# An antibody against a bacterial DUF7768 protein, mutation by mutation

The binder covers a surface of helices and loops on a bacterial DUF7768 domain-containing protein. The site combines a largely hydrophobic patch, an acidic loop and accessible arginines.

Target sequence: MTNKEYRPLVYICSKYRGDIKTNVENARKYCRFAIENMTIPIAPHLLYPQFMNDDDPNERYLAVHTINYVLLGKCRVLWVFGKEFSDGMQREIDIAKRRKMKIRYFSEEKEEQA

Starting antibody Fv: VH: QVQLQQSGPRLVRPSQTLSLTCAISGDSVSAEYISWSWIRQSPSRGLEWLGRTKYKGSWKDDYAVSVKSRITVNPDTSRNQFTLQLNSVTPEDTALYYCARAESLLFELGDEFDYWGQGTLVTVSS VL: QSALTQPASVSGSPGQSITISCTGTSSNPAFGYEMSWYQQHPDKAPKVLLYEVSKRHSGVSSRFSGSKSGNTASLTISGLQAEDQADYHCSSYIGPTKYVFGGGTKLTVL

Predicted structure:
């Protein structure tokens, strides 16, 4: 029997709205940081906007109330990056708190906060 | 801090084209996932959304079905403004016209018009 | 007829609470989740009060609150004040070509 190194699924919670180009670049860096710290990052805001229609209210409802909700429930821990939280980020944080998930807070420079 | 300033003629004859301009300060007309809309208000119809333009990798326009055959909304990045053109107007197009700004993002459920122009009353009469 | 139905008018006295309803019908599962409320004083553009049913826009008094039950959204104004006398509009985003507004409600304070 071989030992295999366990890598938990972590949900990457970071800003998307606003300066989207910069926020996407930062989210990629946060995912890279998660890889380097022995986790498997899940960053829905890097993936789903590539093929879902943000002008369709049914797809926006699905993204918020099903996709984020289900994916967050499959992750071991929520990793929150940055000081300012969008409504979408706050929704994810509130869900994690209701589920009593572990939440870790980081600066944009990837330094863990109290 | 975002301000929308409207300009354009207030009297238009039937069958002509209504043209209005909305100048933007404090934001860019090409800001990603920001939509720039025209909305009109009349006693008989209340508030009525007409159409929008937004930049998401390229320009995308969406128009209300009731006017889509007559409407064009055009961005002008060099002047940081956007325009309404409504062709073949009739007296039923008489209204107070507003420009307005909104965000539209996949993981956000707000689509409120957070900034409005001052309004331009346009009368269509012969 | 508007896709969203509001009463034409409501009235109340200073200090009272009033509620303005906004009712629609849709098979769209997103219907009513992207609901906003606007206040419009005479000769002024509408100003957003609430978005996403119940979230207050920046600077909006906590006297304004929102709720939704089925296909009906409600705006409640508590502690009514003279400056609340205005027109109130609800709205919903139900598709890329369909931003809909209610017919508006004139609130009289007296």
């Amino acid at each position: 029997m071989t030992n295999k190194e366990y890598r938990p699924l972590v949900y990457i919670c970071s800003k998307y709205r606003g300066d989207i180009k910069t926020n996407v670049e930062n989210a990629r860096k946060y995912c890279r940081f998660a890889i380097e710290n022995m986790t498997i990052p899940i960053a829905p805001h890097l993936l789903y906007p590539q093929f879902m229609n943000d002008d369709d209210p049914n797809e926006r409802y699905l993204a918020v109330h099903t996709i984020n909700y289900v994916l967050l429930g499959k992750c071991r821990v929520l990793w929150v990056f940055g000081k300012e939280f969008s409504d979408g980020m706050q929704r994810e944080i509130d869900i994690a708190k209701r589920r009593k998930m572990k939440i870790r807070y980081f600066s944009e420079e990837k330094e863990e906060q109290a | 801090q975002v301000q929308l300033q409207q300009s354009g003629p207030r009297l238009v004859r039937p069958s002509q084209t209504l043209s209005l301009t909305c100048a933007i300060s404090g934001d860019s007309v090409s800001a990603e996932y920001i939509s720039w809309s025209w909305i009109r208000q009349s006693p008989s119809r209340g508030l009525e959304w007409l159409g929008r333009t937004k930049y998401k990798g390229s320009w995308k326009d969406d128009y209300a079905v009731s006017v889509k055959s007559r409407i064009t909304v055009n961005p002008d990045t060099s002047r940081n403004q956007f325009t309404l053109q409504l062709n073949s107007v009739t007296p039923e197009d008489t209204a107070l016209y507003y420009c307005a700004r909104a965000e539209s993002l996949l993981f956000e459920l707000g689509d409120e018009f957070d900034y409005w122009g001052q309004g331009t009353l346009v009368t269509v009469s012969s | 007829q508007s896709a969203l139905t509001q009463p034409a008018s409501v009235s109340g006295s200073p200090g009272q609470s009033i509620t303005i309803s906004c009712t629609g019908t849709s098979s769209n599962p997103a219907f009513g989740y992207e609901m906003s409320w606007y206040q419009q004083h005479p000769d002024k553009a509408p100003k957003v009060l609430l978005y996403e049913v119940s979230k207050r826009h920046s600077g909006v008094s906590s006297r304004f609150s929102g709720s939704k039950s089925g296909n009906t959204a409600s705006l409640t104004i508590s502690g009514l004040q003279a400056e609340d006398q205005a027109d109130y509009h609800c709205s919903s985003y139900i598709g890329p070509t369909k931003y809909v507004f209610g017919g508006g409600t004139k609130l009289t304070v007296l």

All structures and binding effects described here come from computed models of the complex, and none is measured. Binder residues are labelled heavy or light and numbered sequentially along each chain. Each mutant is made from, and compared with, the best design so far, called the incumbent.

## The hydrophobic patch and the acidic loop

The combination of heavy Tyr33Phe and heavy Leu106His is predicted to be very detrimental to binding relative to the starting design, which remains the incumbent. Heavy Tyr33 originally rests against target Ile20 and Asp54, while heavy Leu106, in CDR-H3, nestles among target Tyr48, Pro49, Met52 and Ala63. The mutant cannot be placed reliably on the target. A polar histidine may suit this patch poorly, but the lost tyrosine hydroxyl could also matter.

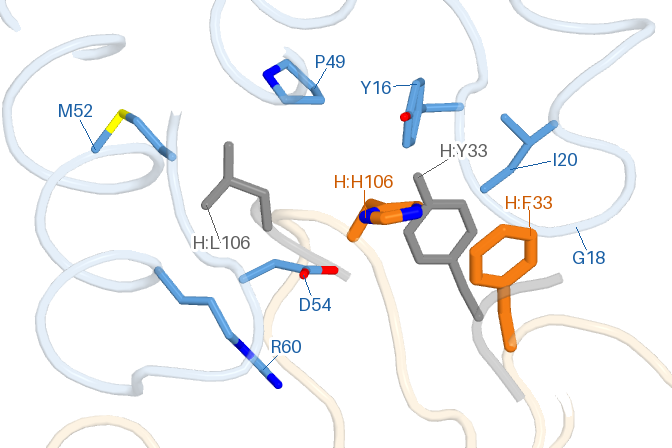
Heavy Leu106His and Tyr33Phe are shown near target Ile20, Pro49, Met52 and Asp54, with old side chains gray, new ones orange and target residues blue. The close-ups each come from a single predicted structure, whose polar contacts are dashed; some don't hold up in repeat predictions, and the text doesn't count them.

With heavy Lys54Pro and light Glu52Gln, the predicted hold on the target loosens greatly, and both are dropped. In the incumbent, heavy Lys54 forms salt bridges with target Asp54 and Asp55, and light Glu52 pairs with target Arg91. Both charges disappear, and proline may distort CDR-H2, though no dependable model of the complex emerges to support either explanation.

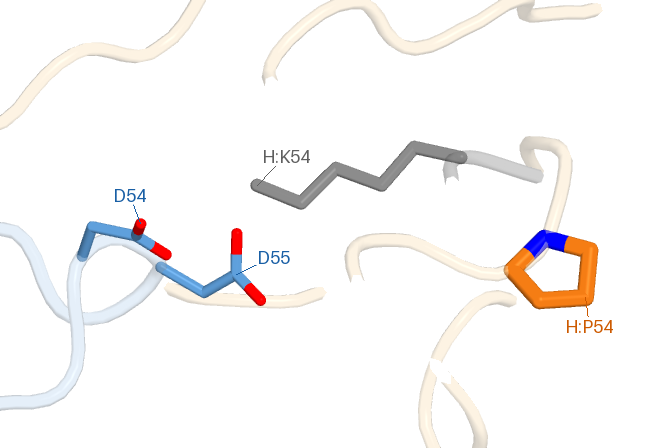
Heavy Lys54Pro is overlaid on the earlier design's pose beside target Asp54 and Asp55.

## CDR-H3 and target Arg60

According to the structural model, heavy Glu108Gln with heavy Glu112Tyr increases binding, making this mutant the incumbent. Heavy Glu108 lies close to the like-charged target Asp87, so neutral glutamine plausibly relieves repulsion. It also makes a backbone hydrogen bond to target Arg60, which gains a salt bridge from heavy Asp111. Heavy residue 112 goes from no stable contact to grazing target Arg17. Either mutation could contribute to the gain.

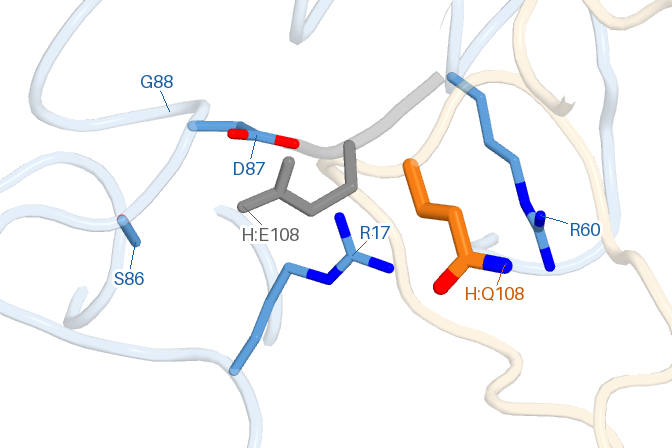
Heavy Glu108Gln is shown with target Arg17, Arg60, Asp87 and Gly88.

After heavy Ser104Ala and light Tyr33Pro, the antibody is predicted to bind more loosely, so the incumbent stays. Alanine lacks the hydroxyl with which heavy Ser104 can hydrogen-bond to target Arg60, and heavy Leu105 loses its backbone bond to that arginine too. Light Pro33 still meets target Tyr61, as the tyrosine does. The lost bonds are a plausible cause, although proline could also disturb CDR-L1.

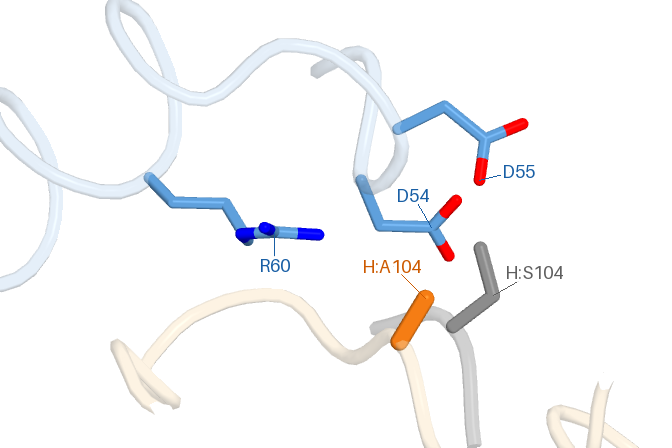
Heavy Ser104Ala is shown with target Asp54, Asp55 and Arg60.

## Around target Asp55 and Pro57

Against this target, light Gly95Ser is predicted to make a worse binder and is discarded. The CDR-L3 glycine brushes target Asp55 and Pro57, whereas serine brushes only the proline. So small a change in contact does not explain the result.

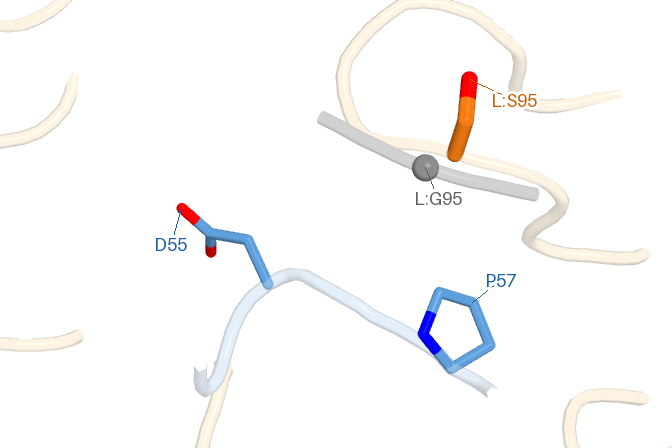
Light Gly95Ser appears beside target Asp55 and Pro57.

Heavy Arg52Lys with light Pro29Lys is expected to be neutral for binding relative to the incumbent, which stands. Heavy Arg52 forms a salt bridge with target Asp55 that the shorter lysine fails to reproduce. Neighboring CDR-H2 lysines may supply enough positive charge to compensate. Light residue 29 merely trades a faint contact with target Asn58 for one with target Tyr61.

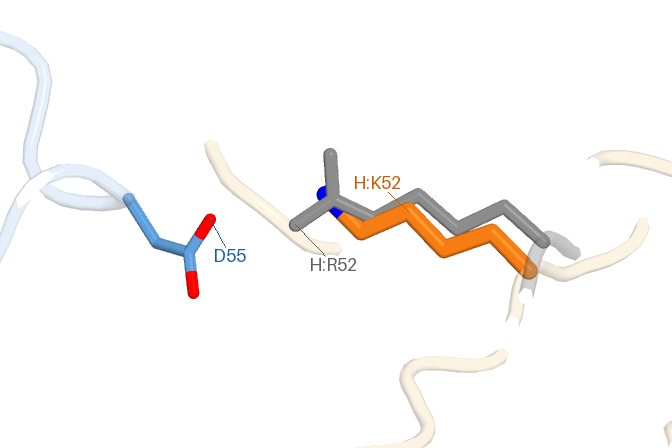
Heavy Arg52Lys appears beside target Asp55.

## The target's Arg17 loop and the light-chain edge

With heavy Glu103Gln and heavy Leu105Val, the modelled hold is essentially unchanged, and neither is kept. Heavy residue 103 gives up its salt bridge with target Arg17, but lies against that arginine and hydrogen-bonds to the backbone of target Gly18. Heavy Val105 retains target Tyr16 and Arg17 as neighbors while losing target Ile20. The gains and losses may offset each other.

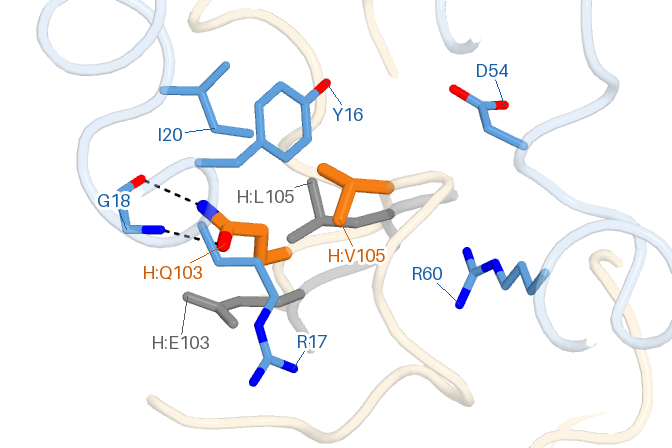
Heavy Leu105Val and Glu103Gln are shown with target Tyr16, Arg17, Gly18 and Ile20.

According to the model, light Asn28Ser with light Pro29Ser leaves binding about the same, so the incumbent continues. The original residues only skim the surface around target Pro57 and Asn58, and the serines make no lasting contact. There seems to be little to lose here.

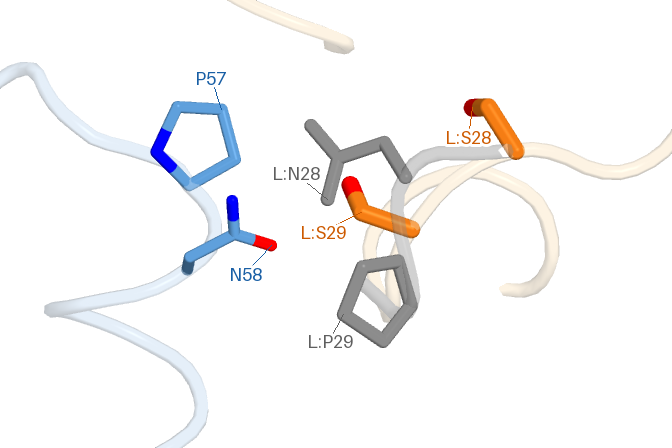
Light Asn28Ser and Pro29Ser are shown near target Pro57 and Asn58.

After light Glu34Asp, the antibody is predicted to bind tighter, and this mutant becomes the incumbent. The mutation preserves the charge and shortens the side chain by one carbon. Neither residue steadily touches the target in this comparison, and heavy Gln108 loses its backbone bond to target Arg60, so the contacts leave the gain unexplained.

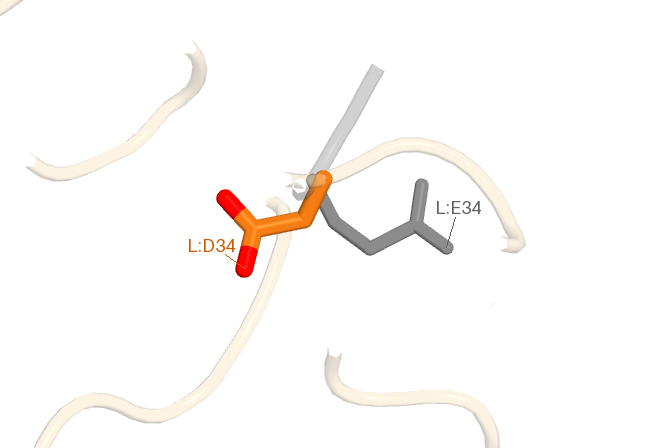
Light Glu34Asp is shown with no target residue near enough to draw.

Heavy Tyr112Leu is expected to make a worse binder and is set aside. In the current incumbent, heavy Tyr112 hydrogen-bonds to target Arg17. Leucine's side chain cannot do so and hardly reaches the arginine, which also loses its contact with heavy Leu105. This suggests that a polar group is useful at this position.

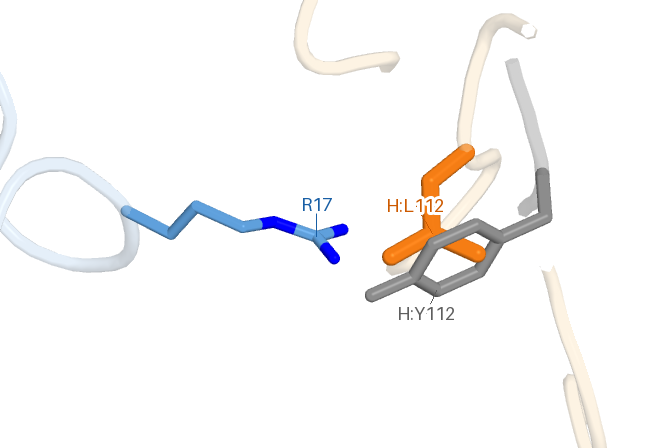
Heavy Tyr112Leu appears beside target Arg17.

Light Tyr33Asn with light Lys55Gln is predicted to be neutral for binding, and neither is carried forward. Light Tyr33 lies against target Pro57 and Tyr61 and hydrogen-bonds to target Asn58, all of which asparagine forfeits. Meanwhile, light Gln55 removes a positive charge near target Arg91 and settles against target Asp87. A benefit at one site could be masking a cost at the other.

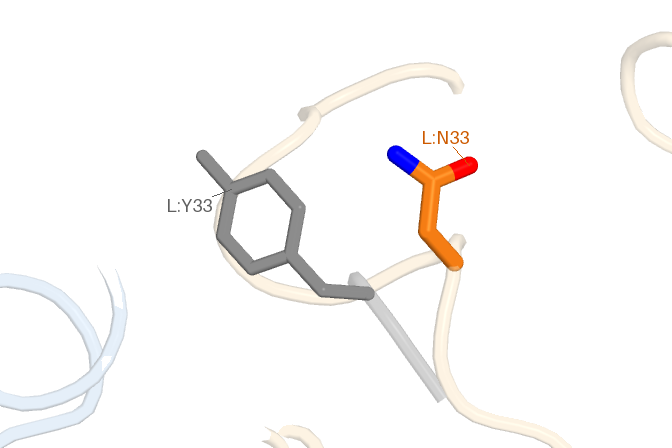
Light Tyr33Asn is shown with the old binder overlaid on the new pose and no target residue near enough to draw.

## The tip of CDR-H3 and its flanks

With heavy Leu105Trp and heavy Leu106Val, the predicted hold tightens, and both join the incumbent. Tryptophan keeps the leucine's contacts with target Tyr16 and Ile20, leaves target Arg17 and reaches target His45 and Pro49. Its broad ring may fill the patch more completely. Heavy Val106 loses target Tyr48 but adds contacts with target Glu59 and Arg60 and a backbone hydrogen bond to target Asp54. The comparison cannot divide the credit.

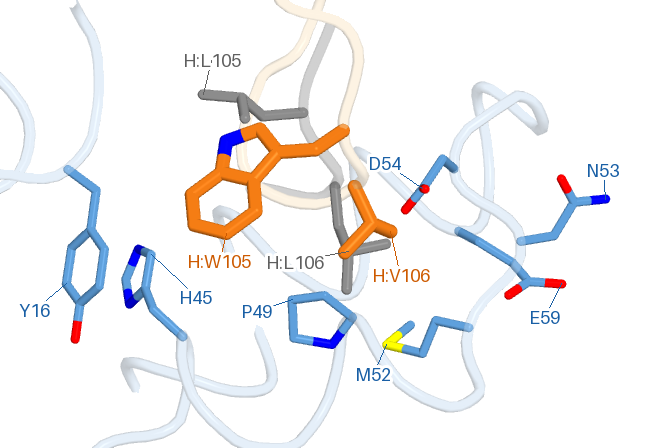
Heavy Leu105Trp and Leu106Val are shown with target Tyr16, His45, Pro49, Met52 and Asp54.

According to the model, heavy Val106Leu with heavy Tyr112Glu increases binding, giving a new incumbent. Both restore starting residues. Leucine gives up valine's backbone bond but regains target Tyr48, and heavy Glu112 replaces the tyrosine's packing against target Arg17 with a salt bridge. Heavy Trp105 also extends to target Val24. The same glutamate has no stable contact in the starting design, which suggests that its role depends on its neighbors.

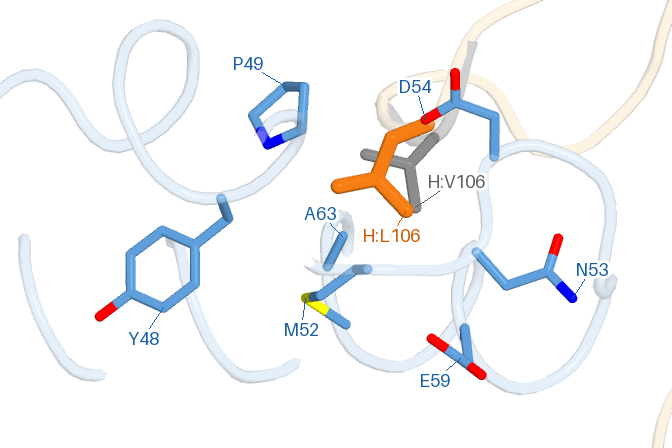
Heavy Val106Leu is shown among target Tyr48, Pro49, Met52, Asp54 and Ala63.

After heavy Glu103Leu and light Tyr33Glu, the antibody is expected to bind more loosely, and the incumbent is retained. Heavy Glu103 forms a salt bridge with target Arg17 and hydrogen-bonds to the backbone of target Gly18 and Asp19, whereas leucine keeps only a contact with target Ile20. Light Glu33 exchanges the tyrosine's contacts for a hydrogen bond to target His65. Lost polar bonds and lost aromatic packing may both contribute.

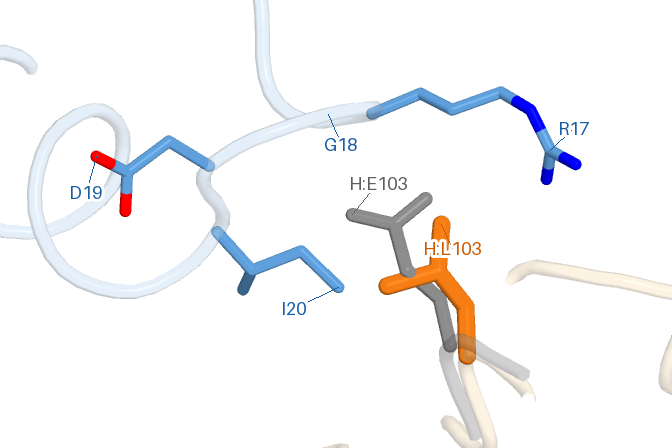
Heavy Glu103Leu is shown with target Arg17, Gly18, Asp19 and Ile20.

## The whole interface

The best design differs from the start by heavy Leu105Trp, heavy Glu108Gln and light Glu34Asp. It is predicted to bind far better, with a confidently modelled interface.

Final sequence: VH: QVQLQQSGPRLVRPSQTLSLTCAISGDSVSAEYISWSWIRQSPSRGLEWLGRTKYKGSWKDDYAVSVKSRITVNPDTSRNQFTLQLNSVTPEDTALYYCARAESWLFQLGDEFDYWGQGTLVTVSS VL: QSALTQPASVSGSPGQSITISCTGTSSNPAFGYDMSWYQQHPDKAPKVLLYEVSKRHSGVSSRFSGSKSGNTASLTISGLQAEDQADYHCSSYIGPTKYVFGGGTKLTVL

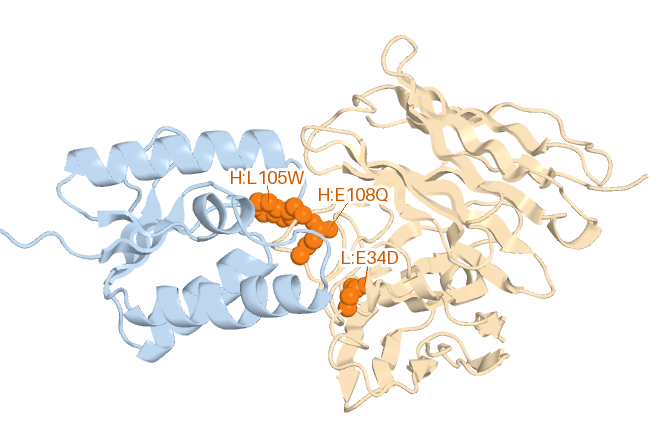
The final complex is shown with the target pale blue, the binder pale orange and the side chains that differ from the start as orange spheres.

The predictions favor large hydrophobic side chains at the tip of CDR-H3, where heavy Trp105, Leu106, Phe107 and Leu109 cover the patch around target His45, Tyr48, Pro49 and Val64. Around this core they favor polar or acidic partners for the arginines: heavy Glu103, Gln108 and Glu112 for target Arg17, and heavy Ser104 and Asp111 for target Arg60. Basic CDR-H2 residues complement target Asp54 and Asp55, while light Tyr33 and Tyr93 cover target Pro57. Light Asp34 and Gly95 are also preferred, for reasons the contacts do not reveal.

The models argue against leucine at heavy 112 and serine at light 95. More tentatively, because these mutations come in pairs, they disfavor an acid at heavy 108 near target Asp87, histidine at heavy 106, proline at heavy 54, and nonpolar replacements for the hydrogen-bonding side chains at heavy 103 and 104.